Interviewer: The target is the enamine deaminase RidA from Alphaproteobacteria: MTDRKITEIRCAEAPPPGGHYAQAVLHGDTLYISGQLGVTKDTPDADTVPIADQMAFALGNIAAIGRVVGAGVDDIVRCTVYVADIAHWDEANRAYAAFFGAHRPARSIVPCGPLHFGALIEIDAVVAVSA

The starting minibinder is: MKIPTFPVNDDEILRVLQQSSEGINRYTFVFRDKDNDPSRAFFFSVILTPDEYKELIDFFYEEGIIKKE

Here is the predicted structure of the unmutated complex.
């Protein structure tokens, strides 16, 4: 009896999971990517790393994970951007826009309080995967 | 994570973010304004060995893309 269509996706280029979760799961034609922090656990004084750098790191991880299933950045259909403080909203929005350019995933920016390791941002994503 | 910074010109810098996992080094190159304004930031990520990373940085110096510190 093998009725499941949920596949764990693992990308060696991105940080391994730090808890009880997969980096990403594929269900049908949709890839669900777990939250990617803007820094690593080894980043000293992470809250001093500018949002531009943290966004690049987090979105770079998301892109790397998507590539495992053949998806590109233009296949990202939704992002949720967690910011440690609402004061980061404008800067996060501008860094996000610089990354995506003409592509505009569905999006929320959520002020959430302190993130792990002192990160200022964390991003999860939903990706369309072509057959 | 170590984040070396290289001057590009009077107003811009390159920041390089390295993540190493399972023997794989992924480098995220972020070209942006010195004042941390992200609106004109451009970045990309690439897997490189340490030797390949050194060669790429040397190439950026040779081509004048980044300048000596």
């Amino acid at each position: 009896m093998t009725d499941r269509k949920i596949t764990e996706i693992r990308c060696a280029e991105a940080p391994p999971p730090g808890g009880h979760y997969a980096q990403a799961v594929l269900h049908g034609d949709t890839l669900y990517i777990s939250g990617q922090l803007g820094v690593t656990k080894d980043t000293p004084d992470a809250d001093t790393v500018p949002i531009a750098d943290q966004m690049a790191f987090a979105l770079g991880n998301i892109a790397a994970i998507g590539r495992v299933v053949g998806a590109g950045v233009d296949d990202i259909v939704r992002c949720t951007v967690y910011v440690a403080d609402i004061a980061h909203w404008d800067e996060a929005n501008r860094a996000y826009a610089a990354f995506f350019g003409a592509h505009r995933p569905a999006r929320s920016i959520v002020p959430c309080g302190p993130l792990h390791f002192g990160a200022l941002i964390e991003i999860d994503a939903v990706v369309a995967v072509s057959a | 994570m170590k984040i070396p910074t290289f001057p590009v010109n009077d107003d811009e810098i390159l920041r390089v973010l390295q993540q190493s996992s399972e023997g794989i080094n992924r480098y995220t190159f972020v070209f942006r304004d010195k004042d941390n304004d992200p609106s004109r930031a451009f970045f990309f990520s690439v897997i490189l060995t340490p030797d390949e990373y050194k060669e790429l940085i040397d190439f950026f110096y040779e081509e004048g893309i980044i300048k000596k510190e």

Designer: All structures and outcomes here come from comparing computed predictions of the interface, not from measurements.

Interviewer: What does R32Y do? The binder's R32 forms a salt bridge with target D53.

Designer: It brings a large predicted loss, and the binder has no reliable placement. Tyrosine lacks the positive charge that probably anchors it at this aspartate.

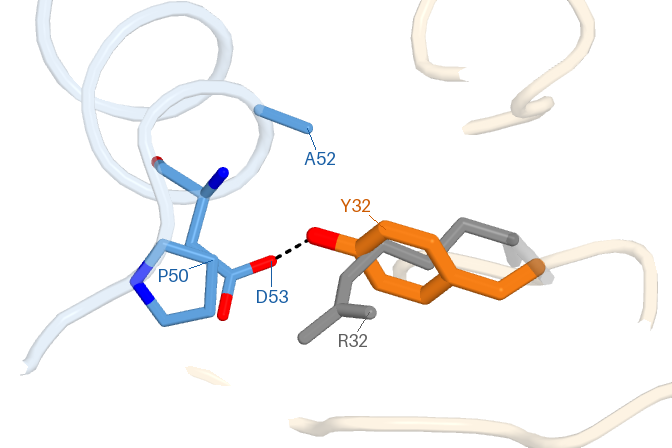
R32Y near target P50, A52 and D53, with the old side chain gray, the new one orange and target residues blue. Here and below, any dashes link polar atoms that lie close in one sampled model; the text goes by what most predictions agree on, which may be fewer bonds.

Interviewer: And R15L/N36G? Binder R15 also pairs with target D53, while binder N36 rests on target P50.

Designer: The predicted loss is large, leaving the pose uncertain. Removing the salt bridge may be responsible, but glycine could also loosen the loop.

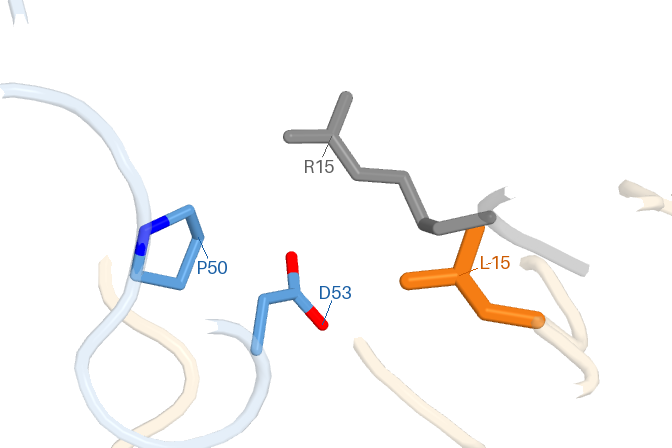
R15L beside target P50 and D53.

Interviewer: R26M replaces a strand arginine that hydrogen-bonds to target N61 and the backbone of target E13.

Designer: That is a predicted gain, and the variant becomes the current lead. Methionine lies against target E13, N61 and A64. Binder Q19 now hydrogen-bonds to target N61, binder S21 bonds to the backbone of target A12, and binder V30 meets target A56. A flexible, uncharged chain seems to fit here while its neighbors supply the polar contacts.

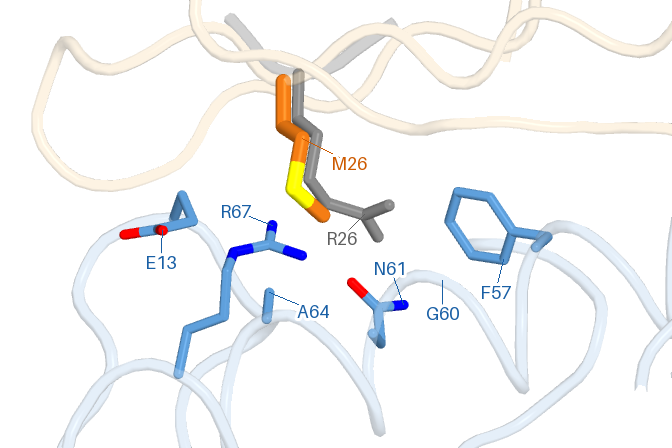
R26M among target E13, N61, A64 and R67.

Interviewer: What about D35N, at a loop position with no lasting target contact?

Designer: It gives a predicted loss. Asparagine makes no steady contact either. Binder S39 reaches target R94, but binder V30 and F43 lose target A56 and L59, respectively, so the effect may be indirect.

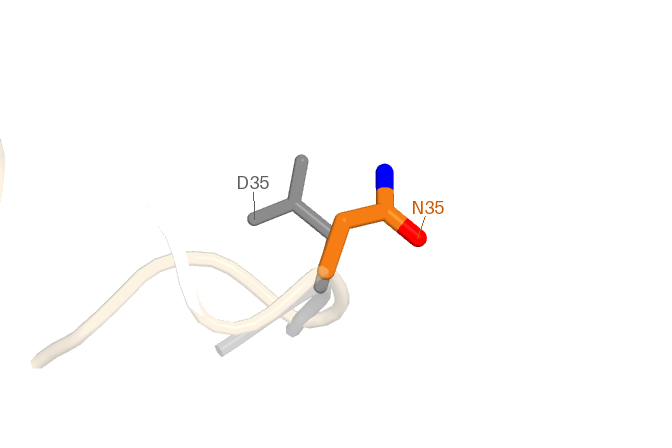
D35N, with no target residue close enough to draw.

Interviewer: V30W/I47T changes two strand residues, which touch target A56 and E13, respectively.

Designer: A large predicted loss follows, with no dependable pose. Tryptophan may be too bulky against the target helix, though the two changes can't be separated.

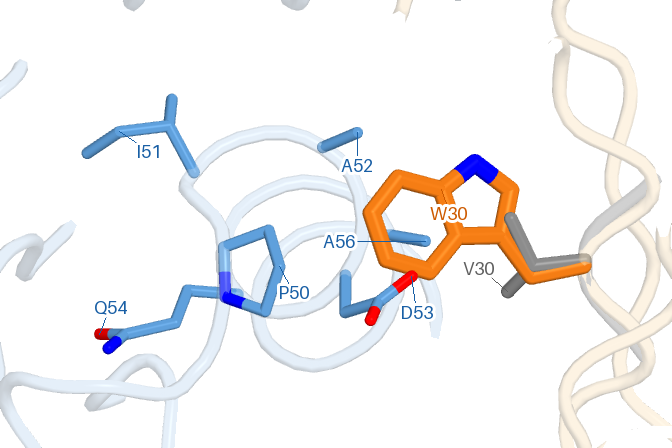
V30W laid onto the earlier design's pose, near target A52, D53 and A56.

Interviewer: How does A41M fare? This strand alanine only grazes target A98.

Designer: It earns a predicted gain and joins R26M in the current lead. Methionine reaches target A95, plausibly filling space that alanine leaves empty. Binder D37 also settles against target E91, despite their like charges.

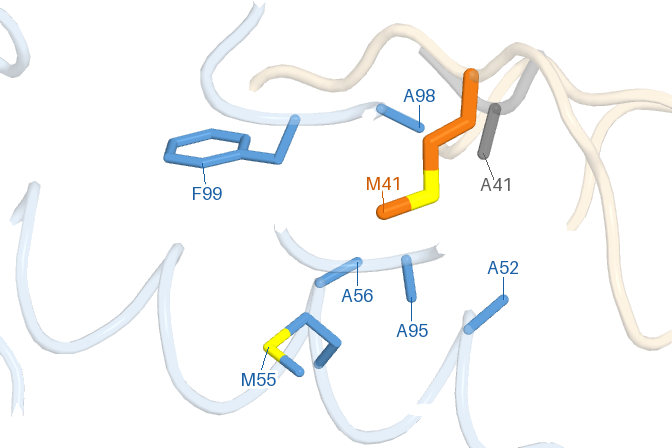
A41M near target A52, A95, A98 and F99.

Interviewer: Take Q19F. The strand glutamine touches target F57 and hydrogen-bonds to the target's N61 and E13 backbone.

Designer: The result is a large predicted loss. The ring contacts target E13, A14, P15, T40 and F57, but that wider packing apparently can't replace the hydrogen bonds.

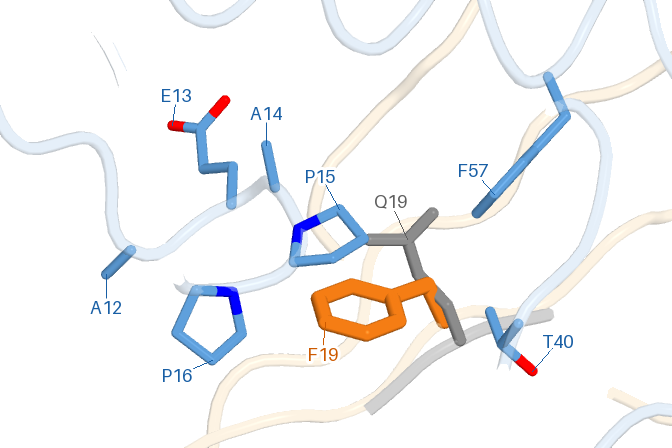
Q19F among target E13, A14, P15, T40 and F57.

Interviewer: D37N changes a loop aspartate that sits near target E91 and forms a salt bridge with target R94.

Designer: There is a large predicted loss, and no trustworthy pose. Attraction to the target's arginine probably matters more than repulsion from its glutamate.

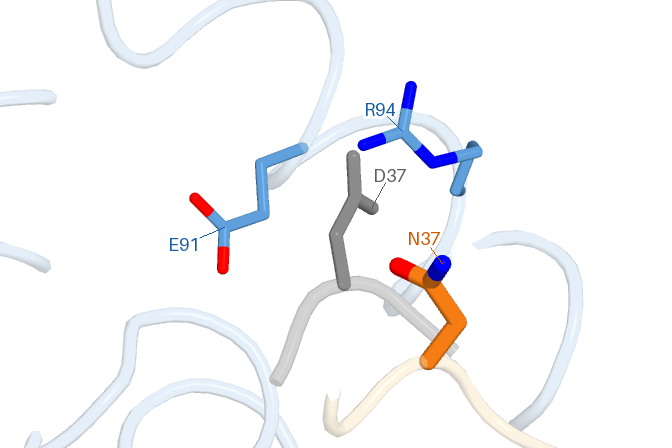
D37N beside target E91 and R94.

Interviewer: What does D35N do with A41M present? The aspartate still has no steady partner on the target.

Designer: Again it is a predicted loss. Asparagine finds no partner, and binder F43 loses target A56. The contacts don't explain why this position matters.

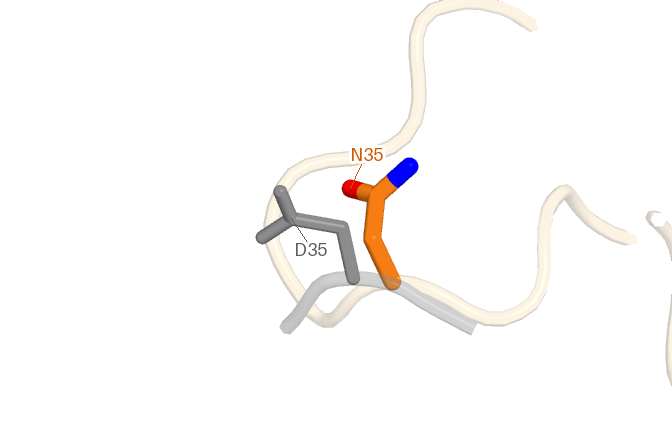
D35N, with no target residue within drawing range.

Interviewer: And Q18A/M26R? Binder Q18 has no stable target contact, while binder M26 touches target E13, N61 and A64.

Designer: Together they produce a predicted loss. Arginine recovers its hydrogen bonds, but binder Q19, I24 and V30 lose contacts with target N61, E13 and A56, respectively. Arginine may unsettle its neighbors, although the alanine could contribute without touching the target.

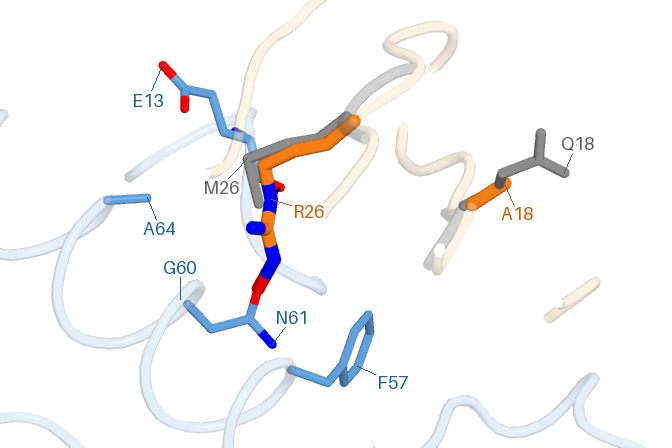
Q18A/M26R, with target E13, N61 and A64.

Interviewer: T28I changes a strand threonine that just brushes target A56.

Designer: This shows a large predicted loss, and the binder can't be placed with confidence. Perhaps there is too little room against the helix for isoleucine.

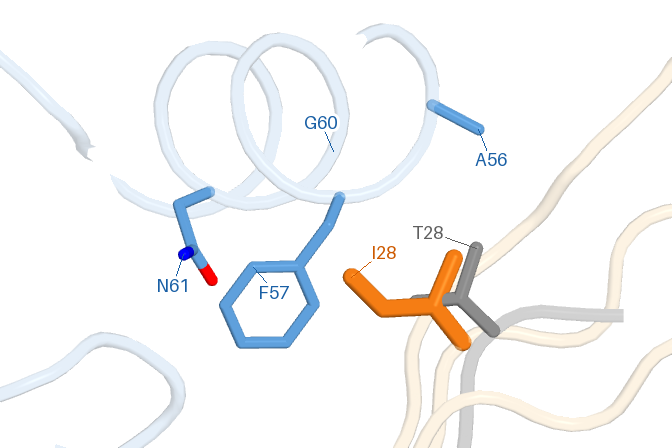
T28I near target A56, F57, G60 and N61.

Interviewer: What of S45D? That strand serine lightly touches target G60 and R67.

Designer: The predicted loss is large, even though aspartate forms a salt bridge with target R67 and binder R15 gains packing against target D53. The contacts don't account for it; partly burying a charge may be costly.

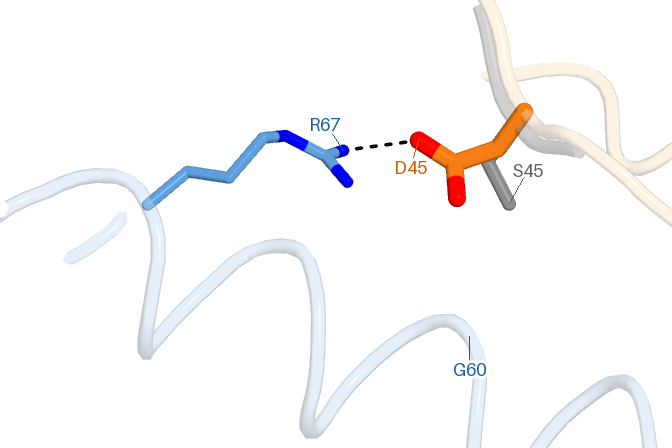
S45D beside target G60 and R67.

Interviewer: F43V shrinks a strand residue lying against target A56, L59, G60 and F99.

Designer: The prediction is essentially unchanged, and the current lead keeps phenylalanine. Valine still touches target A56 and F99. Binder M41 adds a backbone hydrogen bond to target A98 and contact with target F99, perhaps offsetting packing lost here and at binder I24.

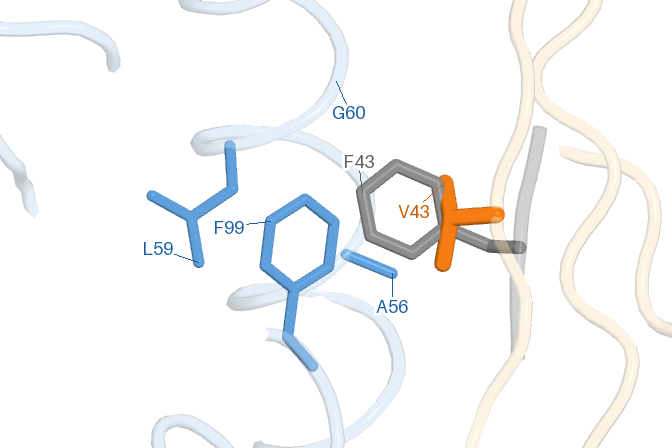
F43V among target A56, L59, G60 and F99.

Interviewer: Consider S21N/D51E. Binder S21 touches target E13 and hydrogen-bonds to the backbone of target A12 and A14. Binder D51, in a helix, has no steady target contact.

Designer: The pair yields a predicted gain, and both enter the current lead. Asparagine takes over from binder Q19 in bonding to the backbone of target E13, and nestles against target E13, A14 and P16. The new glutamate makes no steady contact, so asparagine is the likelier cause, though this variant can't establish that.

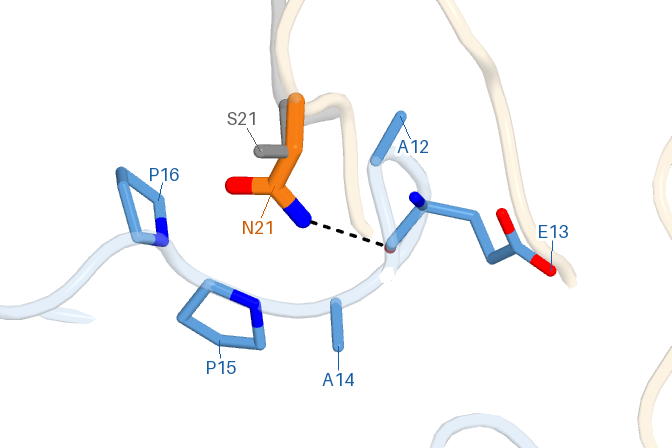
S21N along the target loop from A12 to P16.

Interviewer: What about M26R alone? The methionine now touches target E13 and A64.

Designer: It comes out as a predicted loss. Arginine makes a salt bridge with target E13 and regains its hydrogen bonds, but approaches the positive target R67, while binder N21, I24 and V30 each lose packing. Disturbed neighbors, perhaps with repulsion, seem to outweigh the new bonds.

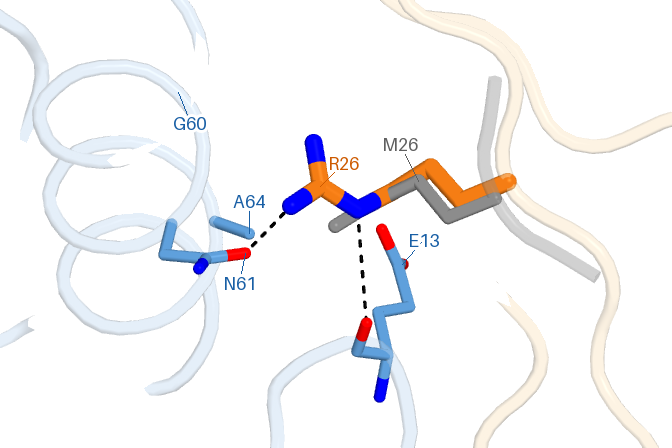
M26R near target E13, G60, N61 and A64.

Interviewer: And Q19F in the current lead, where glutamine touches target F57 and hydrogen-bonds to target N61?

Designer: Here too there is a predicted loss. The ring makes the same contacts as before, while binder N21 trades its hold on target E13 and A14 for a bond to the backbone of target A12. Phenylalanine probably both sacrifices hydrogen bonding and crowds its neighbor.

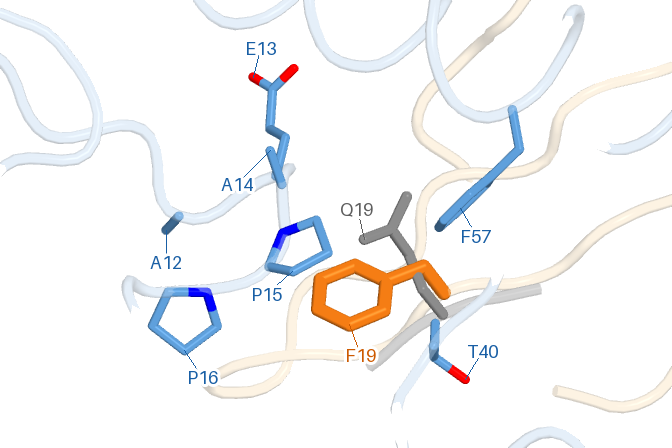
Q19F near target E13, A14, P15, T40 and F57.

Interviewer: N21I replaces the strand asparagine that bonds to the backbone of target E13 and touches target A14 and P16.

Designer: That causes a large predicted loss. Isoleucine touches target A14, P15 and P16, and binder Q19 picks up the backbone bond, but binder E22 loses its salt bridge with target R10. This target loop appears to need a hydrogen-bonding side chain at binder position 21.

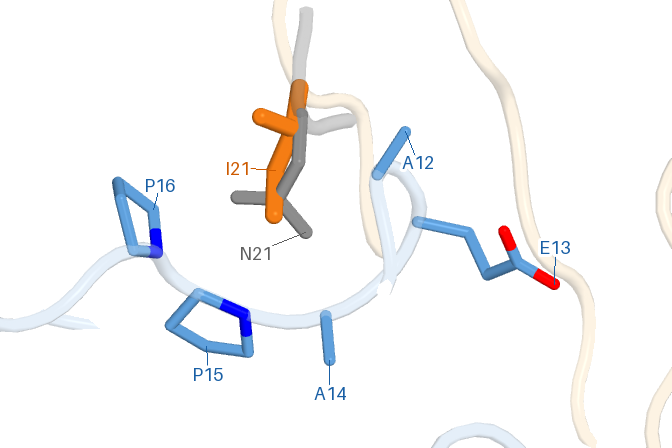
N21I beside target E13, A14, P15 and P16.

Interviewer: How about R15Y, at the strand arginine paired with target D53?

Designer: A large predicted loss results, with no convincing pose. As at binder position 32, tyrosine probably can't stand in for the charge.

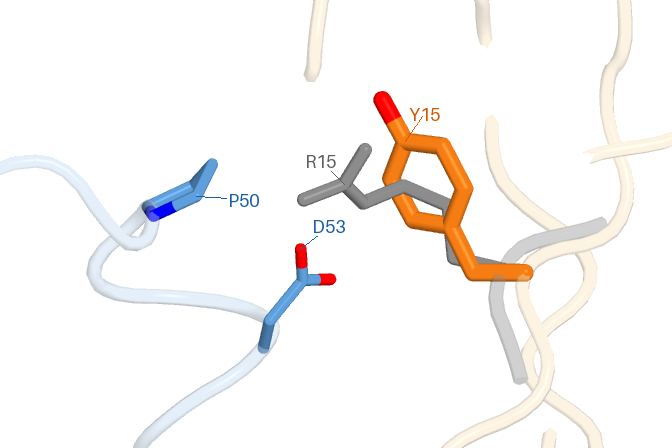
R15Y near target P50 and D53.

Interviewer: N21S restores serine in place of the asparagine touching target E13, A14 and P16, while keeping D51E.

Designer: It registers a predicted loss. Serine regains its bonds to the backbone of target A12 and A14 but packs only against target E13, and binder V30 loses target A56. This supports crediting asparagine for the earlier gain, probably because it combines hydrogen bonding with broader packing.

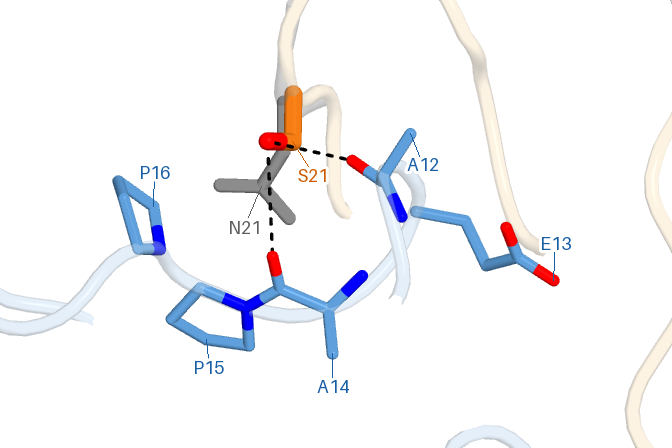
N21S beside target A12, E13, A14 and P16.

Interviewer: Which design is best overall?

Designer: It is S21N/R26M/A41M/D51E, a large predicted gain over the start, with a confidently modelled interface: MKIPTFPVNDDEILRVLQQSNEGINMYTFVFRDKDNDPSRMFFFSVILTPEEYKELIDFFYEEGIIKKE

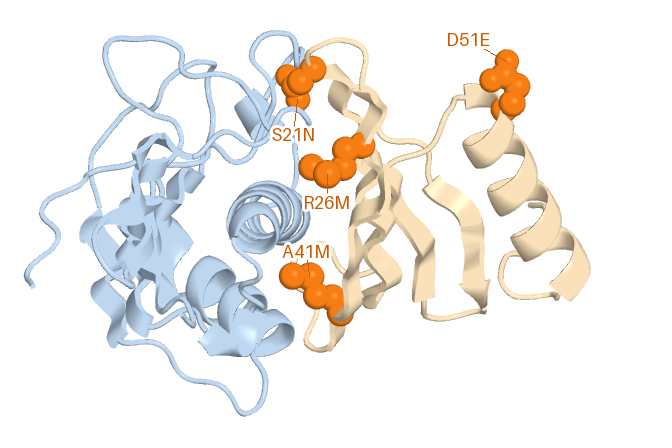
The final complex, with the target pale blue, the binder pale orange and side chains that differ from the start as orange spheres.

Interviewer: So what does this target want from a binder?

Designer: The predictions favor charged anchors: binder arginines at 15 and 32 for target D53, and an aspartate at 37 for target R94. They favor amides at binder positions 19 and 21, with glutamine bonding to target N61 and asparagine to the backbone of target E13.

Against the target's helices, they prefer binder methionines at 26, reaching target A64, and at 41, reaching target A52 and A95. Binder position 43 accepts either phenylalanine or valine against target A56 and F99.

On the binder, they disfavor phenylalanine at 19, isoleucine at 21, arginine at 26, aspartate at 45, and added bulk at 28 and possibly 30. They also favor keeping binder D35, even though it has no steady contact with the target.